The target was a stress-response A/B barrel domain-containing protein from Ascomycota fungi. Its site combined helix, strand and loop residues into a hydrophobic patch bordered by charged side chains.

Target sequence: MTIVHIVLFEFKPTVGHEVVQDVCKRMLALRQNCIHPTTKQPYILESTGGRDHSPEGHQVGGFTHGFVSHFATEEDRRYYLEEDPAHQAFVKSLEGVIEHVRVVDYTPGVY

Starting binder, a nanobody: QVQLQESGGGLVQAGGSLRLSCAASEHDDSIKALGWFRQAPGKEREFVAAISAVLGNTYYADSVKGRFTISRDNAKRTQYLQMSSLKPEDTAVYYCAASKYWWLNDREEDYRYWGQGTQVTVSS

Predicted structure:
Amino acid sequence: MTIVHIVLFEFKPTVGHEVVQDVCKRMLALRQNCIHPTTKQPYILESTGGRDHSPEGHQVGGFTHGFVSHFATEEDRRYYLEEDPAHQAFVKSLEGVIEHVRVVDYTPGVY
Amino acid sequence: QVQLQESGGGLVQAGGSLRLSCAASEHDDSIKALGWFRQAPGKEREFVAAISAVLGNTYYADSVKGRFTISRDNAKRTQYLQMSSLKPEDTAVYYCAASKYWWLNDREEDYRYWGQGTQVTVSS
């Protein structure tokens, strides 16, 4: 079973549309840019994202964009979160841009 | 391996202030968030405050909002917890912690590195 990794972003109110789109493109590019140190191949299985348009979206918290990525194993997710230099560089670039982030991970069918 | 060391604990009267410090033994770029937890006698350890090393934002437990301020000094590899308007209920061992995850949360299991704790006692 794969691991589903969900990330929600809230952007700072001073950030314009072009910056938002750039961040979103760079977030999705992590699928190509994150390379496994052993296999030398991309290891994020799928990655999608977009702007929230939920009609039920009157939730507490101003999150406006969501991203879903998939990992084959917990070790791939651990490497992604803790060691991957492309991921680390992307996260560092979010200073001054992102106000809040929320992360939820699950294994499908495990409740 | 990064080691964390708290200092600044002690005895203080209710209504008083105290500043805790937490120093890291070495620089570690993989540390993305810093936090404080506390444990009072007979209770489970509870979250106090966290600060992002990436975003600079902060998150506080409701019981300390408006009284405690978390901050950090990257040049000194040190984080601080400024405690004000202290109450006897704030008496606990305070632990600093560090996470490799860039989001802020109150889950102990997300923090990789822990200090040994410093006692704070608030007298009535």
């Amino acid at each position: 079973m794969t691991i589903v990794h969900i990330v929600l972003f809230e952007f700072k109110p001073t950030v314009g549309h072009e910056v938002v789109q750039d961040v979103c493109k760079r977030m999705l590019a992590l699928r190509q840019n994150c390379i496994h140190p052993t296999t030398k191949q991309p290891y994020i299985l799928e990655s999608t994202g977009g702007r929230d348009h939920s009609p039920e979206g009157h939730q507490v918290g101003g999150f406006t964009h969501g991203f879903v990525s998939h990992f084959a194993t917990e070790e791939d997710r651990r490497y992604y979160l803790e060691e991957d230099p492309a991921h680390q560089a992307f996260v560092k670039s979010l200073e001054g841009v992102i106000e809040h982030v929320r992360v939820v991970d699950y294994t499908p069918g495990v409740y | 391996q990064v080691q964390l060391q708290e200092s600044g604990g002690g005895l203080v009267q209710a209504g008083g202030s105290l500043r805790l410090s937490c120093a890291a033994s070495e620089h570690d770029d993989s540390i993305k968030a810093l936090g404080w937890f506390r444990q009072a006698p007979g209770k489970e350890r509870e979250f106090v405050a966290a600060i992002s090393a990436v975003l600079g934002n902060t998150y506080y437990a409701d019981s300390v909002k408006g009284r405690f301020t978390i901050s950090r000094d990257n040049a000194k590899r040190t984080q601080y917890l400024q405690m004000s308007s202290l109450k006897p209920e704030d008496t606990a061992v305070y632990y600093c912690a560090a996470s490799k995850y860039w989001w802020l949360n109150d889950r102990e299991e997300d923090y990789r590195y822990w200090g040994q704790g410093t006692q704070v006692t608030v007298s009535s």

All structures and binding effects described here were computed, and none was measured. Residues are numbered sequentially along each chain, without an antibody numbering scheme.

At the start, the binder's CDR3 loop placed W102 against target F9, V91, L94 and V101, W103 against target L81 and V103, and Y101 against target L81. Binder K100 and R112 both met target E82. In CDR2, V54 touched target V91, L55 lay against target L94 and I98, and N57 hydrogen-bonded to the backbone of target E99. Each new design was made from the best so far, called the working design.

The V54I, L55P and W103F design was predicted to be a far worse binder than the starting nanobody. These positions had covered target V91, L94, I98, L81 and V103, but the new binder could not be placed reliably. Proline restricts the backbone and may have distorted CDR2, although the mutations were not tested separately.

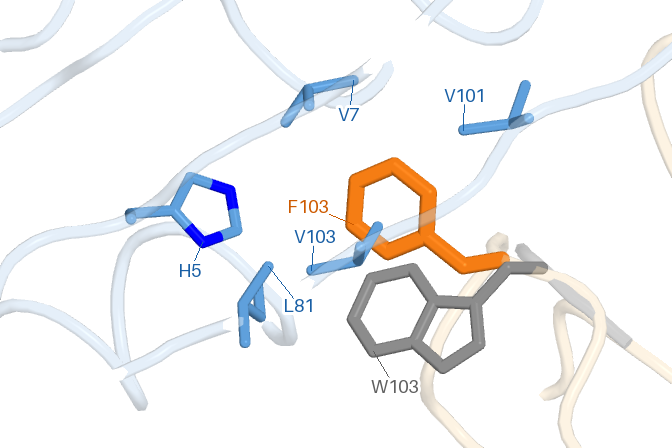
W103F near target L81, V101 and V103, with the old side chain gray, the new one orange and target residues blue. Dashes in these pictures mark polar contacts in a single prediction; the description keeps to bonds found in a majority of the models.

With S52N and W102F, the nanobody ended up with better predicted binding, and this became the working design. Binder position 52, in CDR2, had no lasting contact before or after. F102 lost target F9 but kept V91, L94 and V101. Binder K32 gained target V91 and binder V54 gained target E95, while N57 lost its hydrogen bond. The smaller ring may have let neighbouring loops settle closer.

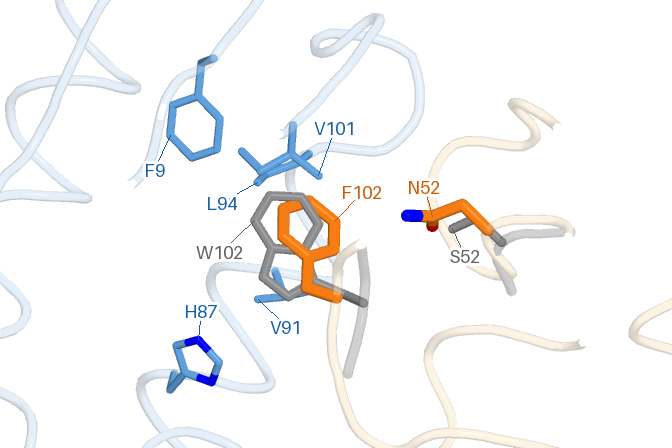
W102F and S52N, with target F9, V91, L94 and V101.

Binding was computed for K32I with F102I, which hurt it greatly. Binder K32, in CDR1, had shared target V91 with F102, and no dependable binding geometry remained. Isoleucine is hydrophobic, but its branched shape may have been a poor substitute for a flat ring.

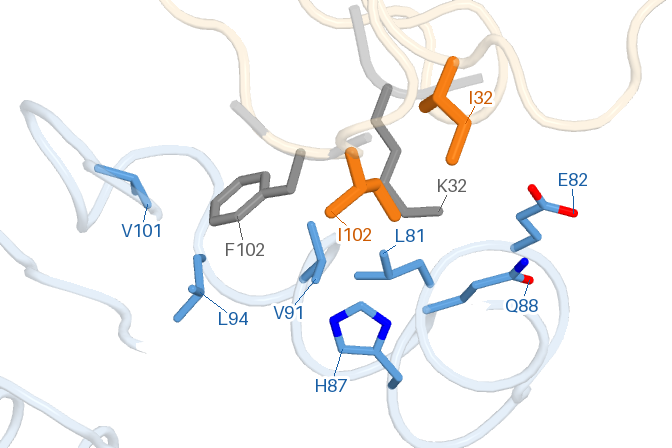
F102I and K32I, with target L81, V91, L94 and V101.

The F102I and R112K design was modelled as a much weaker binder than the working design. Its placement was uncertain, so neither the hydrophobic contacts of binder F102 nor the salt bridge from R112 to target E82 could be confirmed. Lysine preserved the charge, which made the recurring F102I the likelier cause.

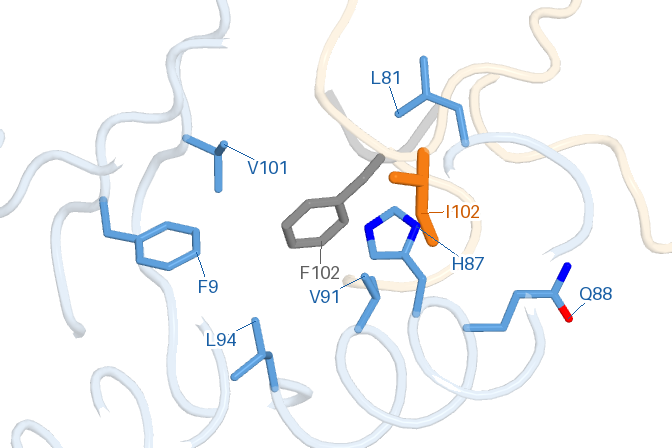
F102I among target F9, V91, L94 and V101.

After V54I and W103V, the binder was predicted to bind better, and both mutations were carried forward. The larger I54 kept target V91 and E95 and added K92. Binder position 103 gave up target H5 and L81, kept target V103 and gained target V101. Binder K32 also formed a hydrogen bond to the backbone of target L81. Removing the bulky tryptophan may have allowed a closer fit.

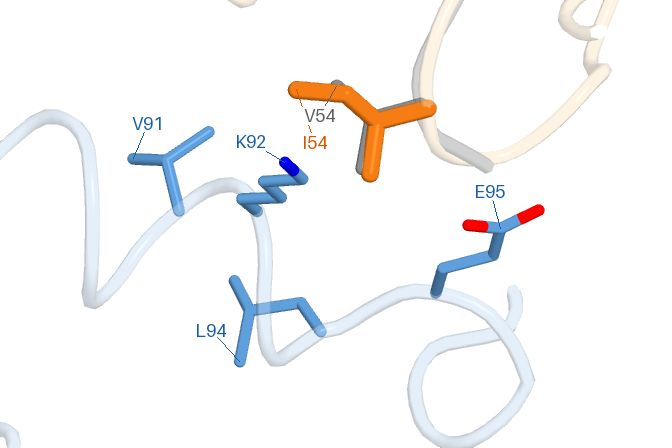
V54I beside target V91, K92, L94 and E95.

Together, D29G, F102L and V103Y sharply reduced computed binding. Glycine removed a CDR1 salt bridge to target K92. L102 lost target L94, and Y103 lost target V101 despite its greater size. Binder Y101 also lost a hydrogen bond to target E82. A new contact between binder N57 and target H100 apparently did not compensate.

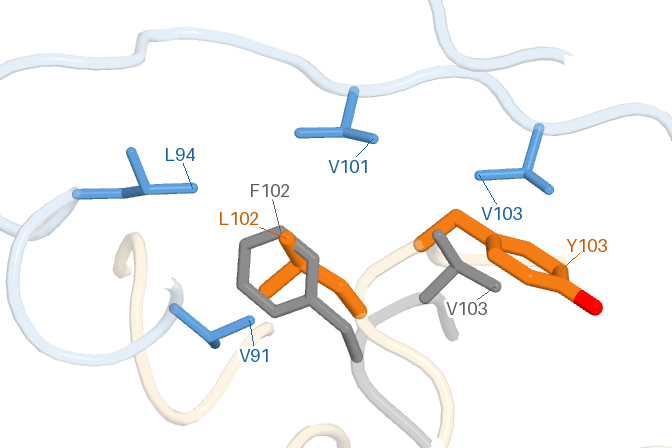
F102L and V103Y, with target V91, L94, V101 and V103.

The I54L and R112Y design was expected to be a far poorer binder than the working design. I54 had rested on target V91, K92 and E95, and R112 had paired with target E82. Tyrosine could not supply that charge, but without a trustworthy complex the cause remained open.

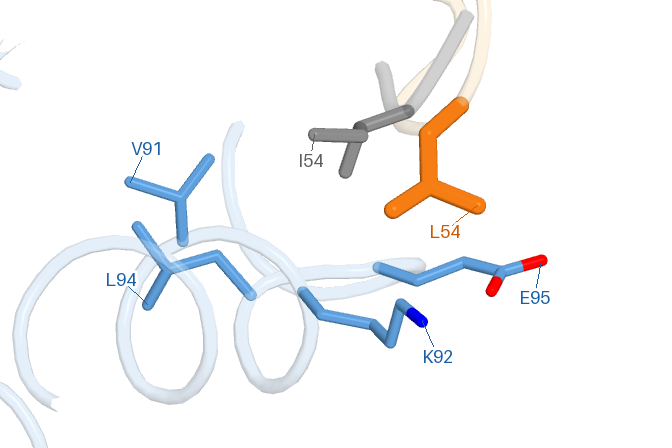
I54L beside target V91, K92, L94 and E95.

With K32L, Y101R and V103A, predicted binding improved, giving a new working design. R101 still lay against target L81 and E82 but replaced the tyrosine's hydrogen bond to E82 with a salt bridge, a plausible gain at an acidic residue. L32 kept target V91, a natural hydrophobic partner, while losing the hydrogen bond to L81. The small A103 retained only target V103. Elsewhere, binder D29 gained a backbone hydrogen bond with target K92, and binder I54 lost target V91.

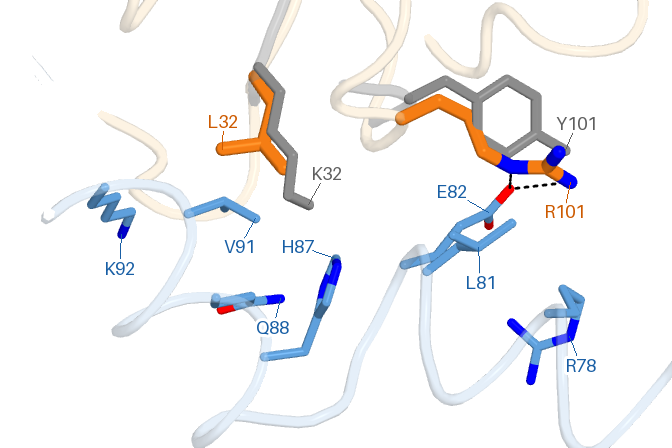
Y101R and K32L, with target L81, E82 and V91.

Binding was modelled for L55P with F102W, which damaged it severely. No convincing arrangement replaced the old contacts with target V91, L94, I98 and V101. Tryptophan had been accommodated at binder position 102 in the starting design, so suspicion fell mainly on proline.

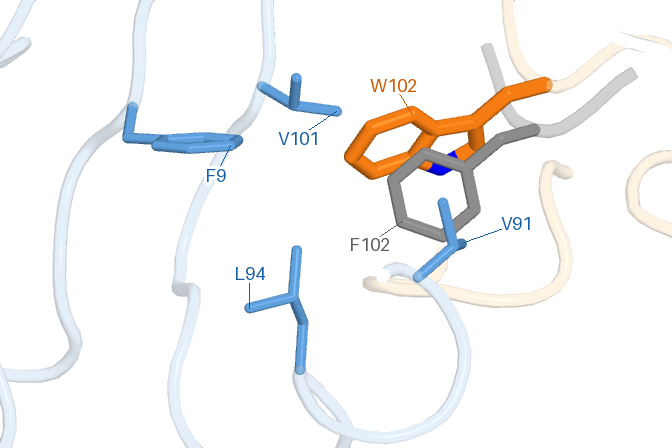
F102W among target F9, V91, L94 and V101.

The L32F and L55A design was a far worse predicted binder than the working design, and its position on the target was unresolved. Phenylalanine may have crowded target V91, while alanine was probably too short to span target L94 and I98 as leucine had.

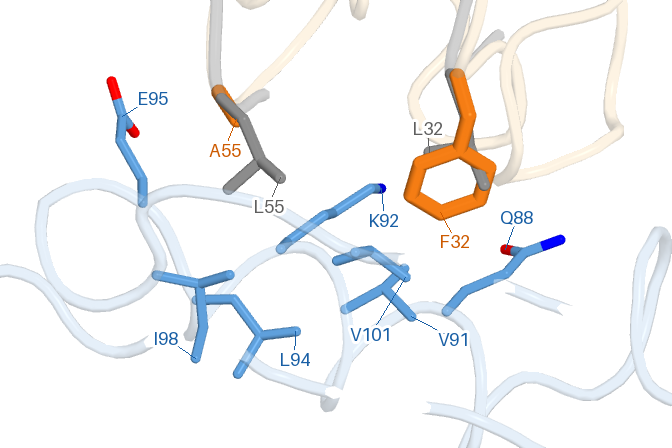
L55A and L32F laid onto the working design's pose, with target V91, L94 and I98.

Given L55M and F102L, the binder ended up binding much worse in the prediction. M55 kept target I98 and reached V101, and L102 kept target V91 and V101, but both lost target L94. Binder R101 also lost its packing against target E82, while binder N57 gained target H100. Uncovering L94 was a plausible cost, even though both replacements were hydrophobic.

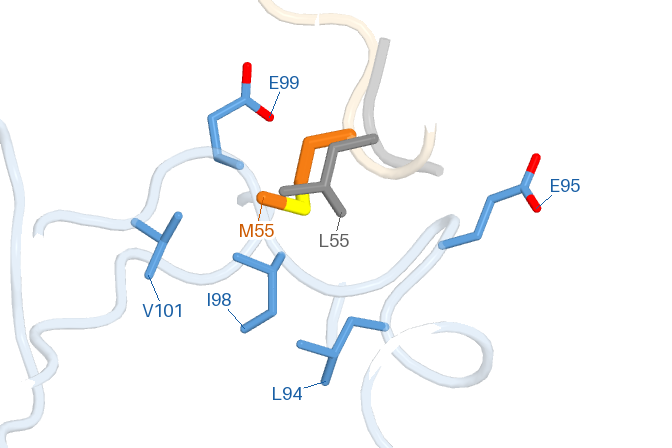
L55M near target L94, I98 and V101.

The pair L32I and F102Y strongly impaired computed binding. Both old residues had touched target V91, and the new complex was too uncertain to interpret. Tyrosine's hydroxyl may have been hard to bury among target V91, L94 and V101.

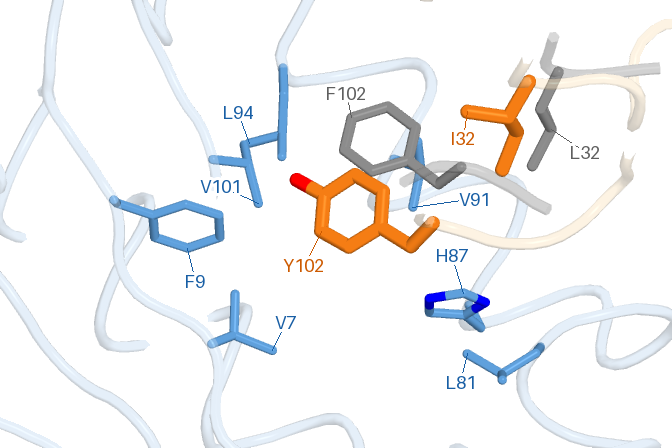
F102Y and L32I, with target F9, V91, L94 and V101.

The D29S and F102I design was predicted to bind far less well than the working design. Binder D29 had hydrogen-bonded to target K92 and F102 had covered the hydrophobic patch, but no reliable fit emerged. F102I had now fared badly alongside different partners, which suggested, without isolating it, that isoleucine suited this spot poorly.

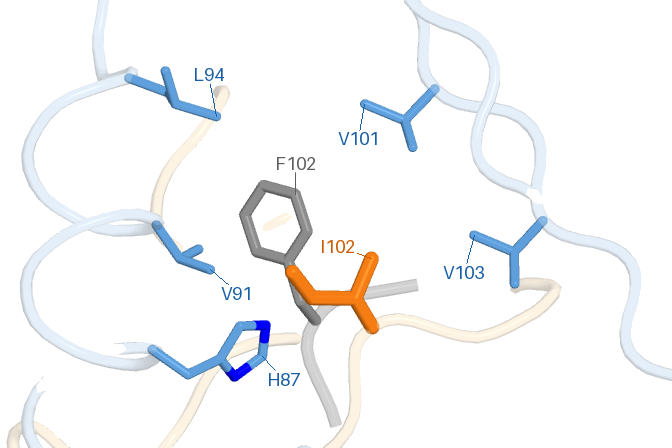
F102I near target V91, L94, V101 and V103.

With I54Y and K100W, modelled binding ended up far weaker. I54 had contacted target K92 and E95, and K100 had lain against target E82. Large rings may have crowded these edges, and a positive charge near E82 was gone, but there was no credible complex in which to check either idea.

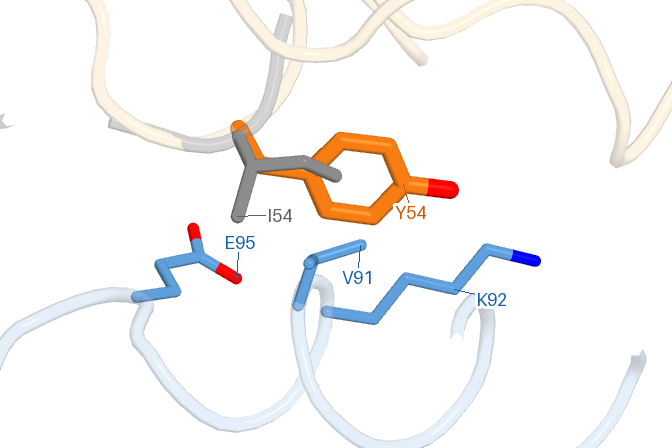
I54Y laid onto the working design's pose, beside target V91, K92 and E95.

Binding was predicted for S30P with R101K, which hurt it badly and left the binder's placement unclear. S30, in CDR1, had only grazed target Q88, whereas R101 had formed a salt bridge with target E82. Proline may have strained the loop, or lysine may have failed to reproduce arginine's broader contact.

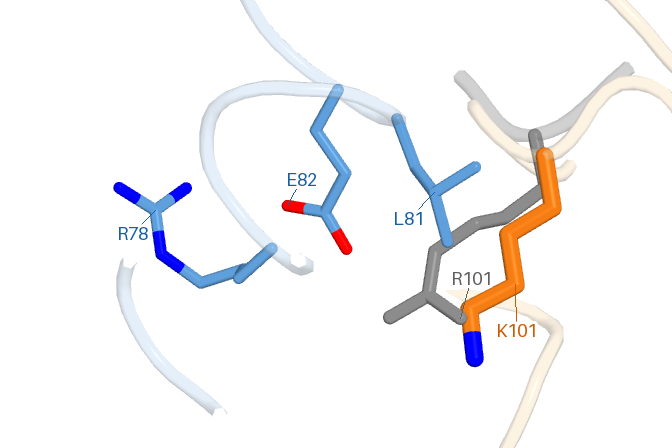
R101K near target R78, L81 and E82.

The S30H and R101H design was computed to be about as good a binder as the working design, and was not carried forward. H30 made fuller contact with target Q88. H101 stayed against target L81 and E82, with a hydrogen bond replacing the salt bridge, while binder D29 gained a salt bridge to target K92. Gains and losses may have cancelled.

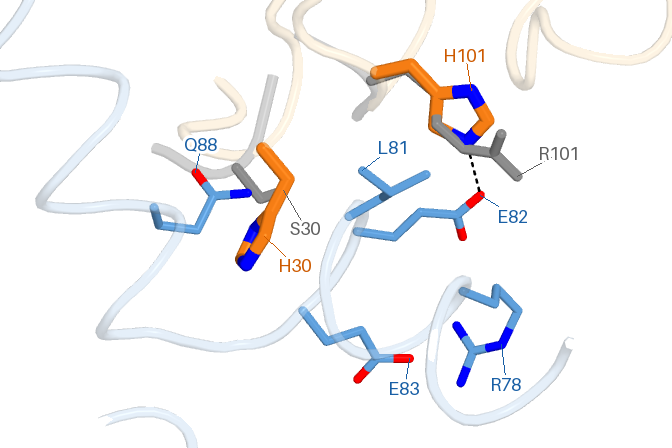
R101H and S30H, with target L81, E82 and Q88.

After L32I and L55V, the binder was expected to bind far worse. I32 still met target V91, but the shorter V55 only brushed target L94 and I98. The contacts therefore pointed to lost reach at binder position 55.

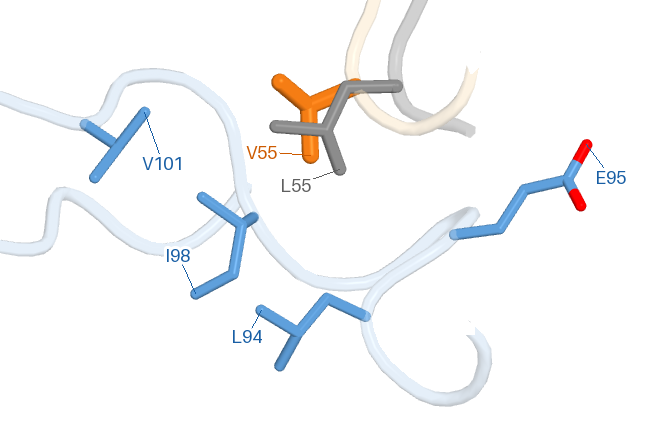
L55V near target L94, E95, I98 and V101.

The best design overall was the one produced by K32L, Y101R and V103A. Relative to the start it carried K32L, S52N, V54I, Y101R, W102F and W103A, and it was predicted to bind far better, with a confidently modelled interface.

Final sequence: QVQLQESGGGLVQAGGSLRLSCAASEHDDSILALGWFRQAPGKEREFVAAINAILGNTYYADSVKGRFTISRDNAKRTQYLQMSSLKPEDTAVYYCAASKRFALNDREEDYRYWGQGTQVTVSS

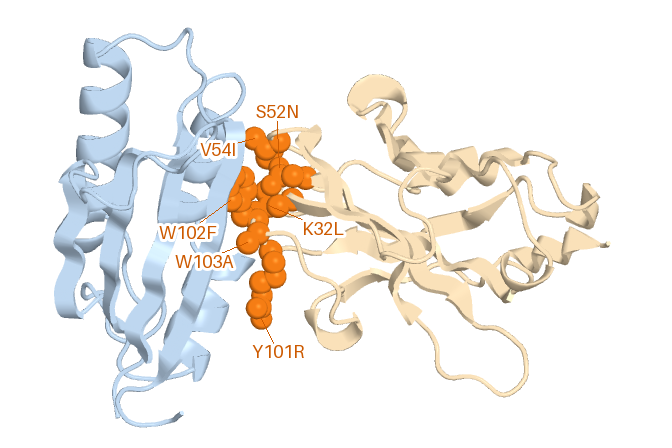
The final complex, with the target pale blue, the binder pale orange and side chains that differ from the start as orange spheres.

For this target, the predictions favored a closely fitted hydrophobic centre: phenylalanine at binder position 102 against target V91, L94 and V101, and leucine at binder position 55 across target L94 and I98. Around it, they favored binder L32 on target V91, binder I54 along target K92 and E95, and a small side chain at binder position 103. At the polar edge, binder K100, R101 and R112 surrounded target E82, although histidine at 101 was tolerated alongside S30H, and binder D29 engaged target K92.

The predictions disfavored designs with proline at binder position 30 or 55, any tested replacement of L55, an aliphatic residue or tyrosine at 102, or large rings at 54 and 100. Because mutations always came in groups, each preference for a single position remained an inference.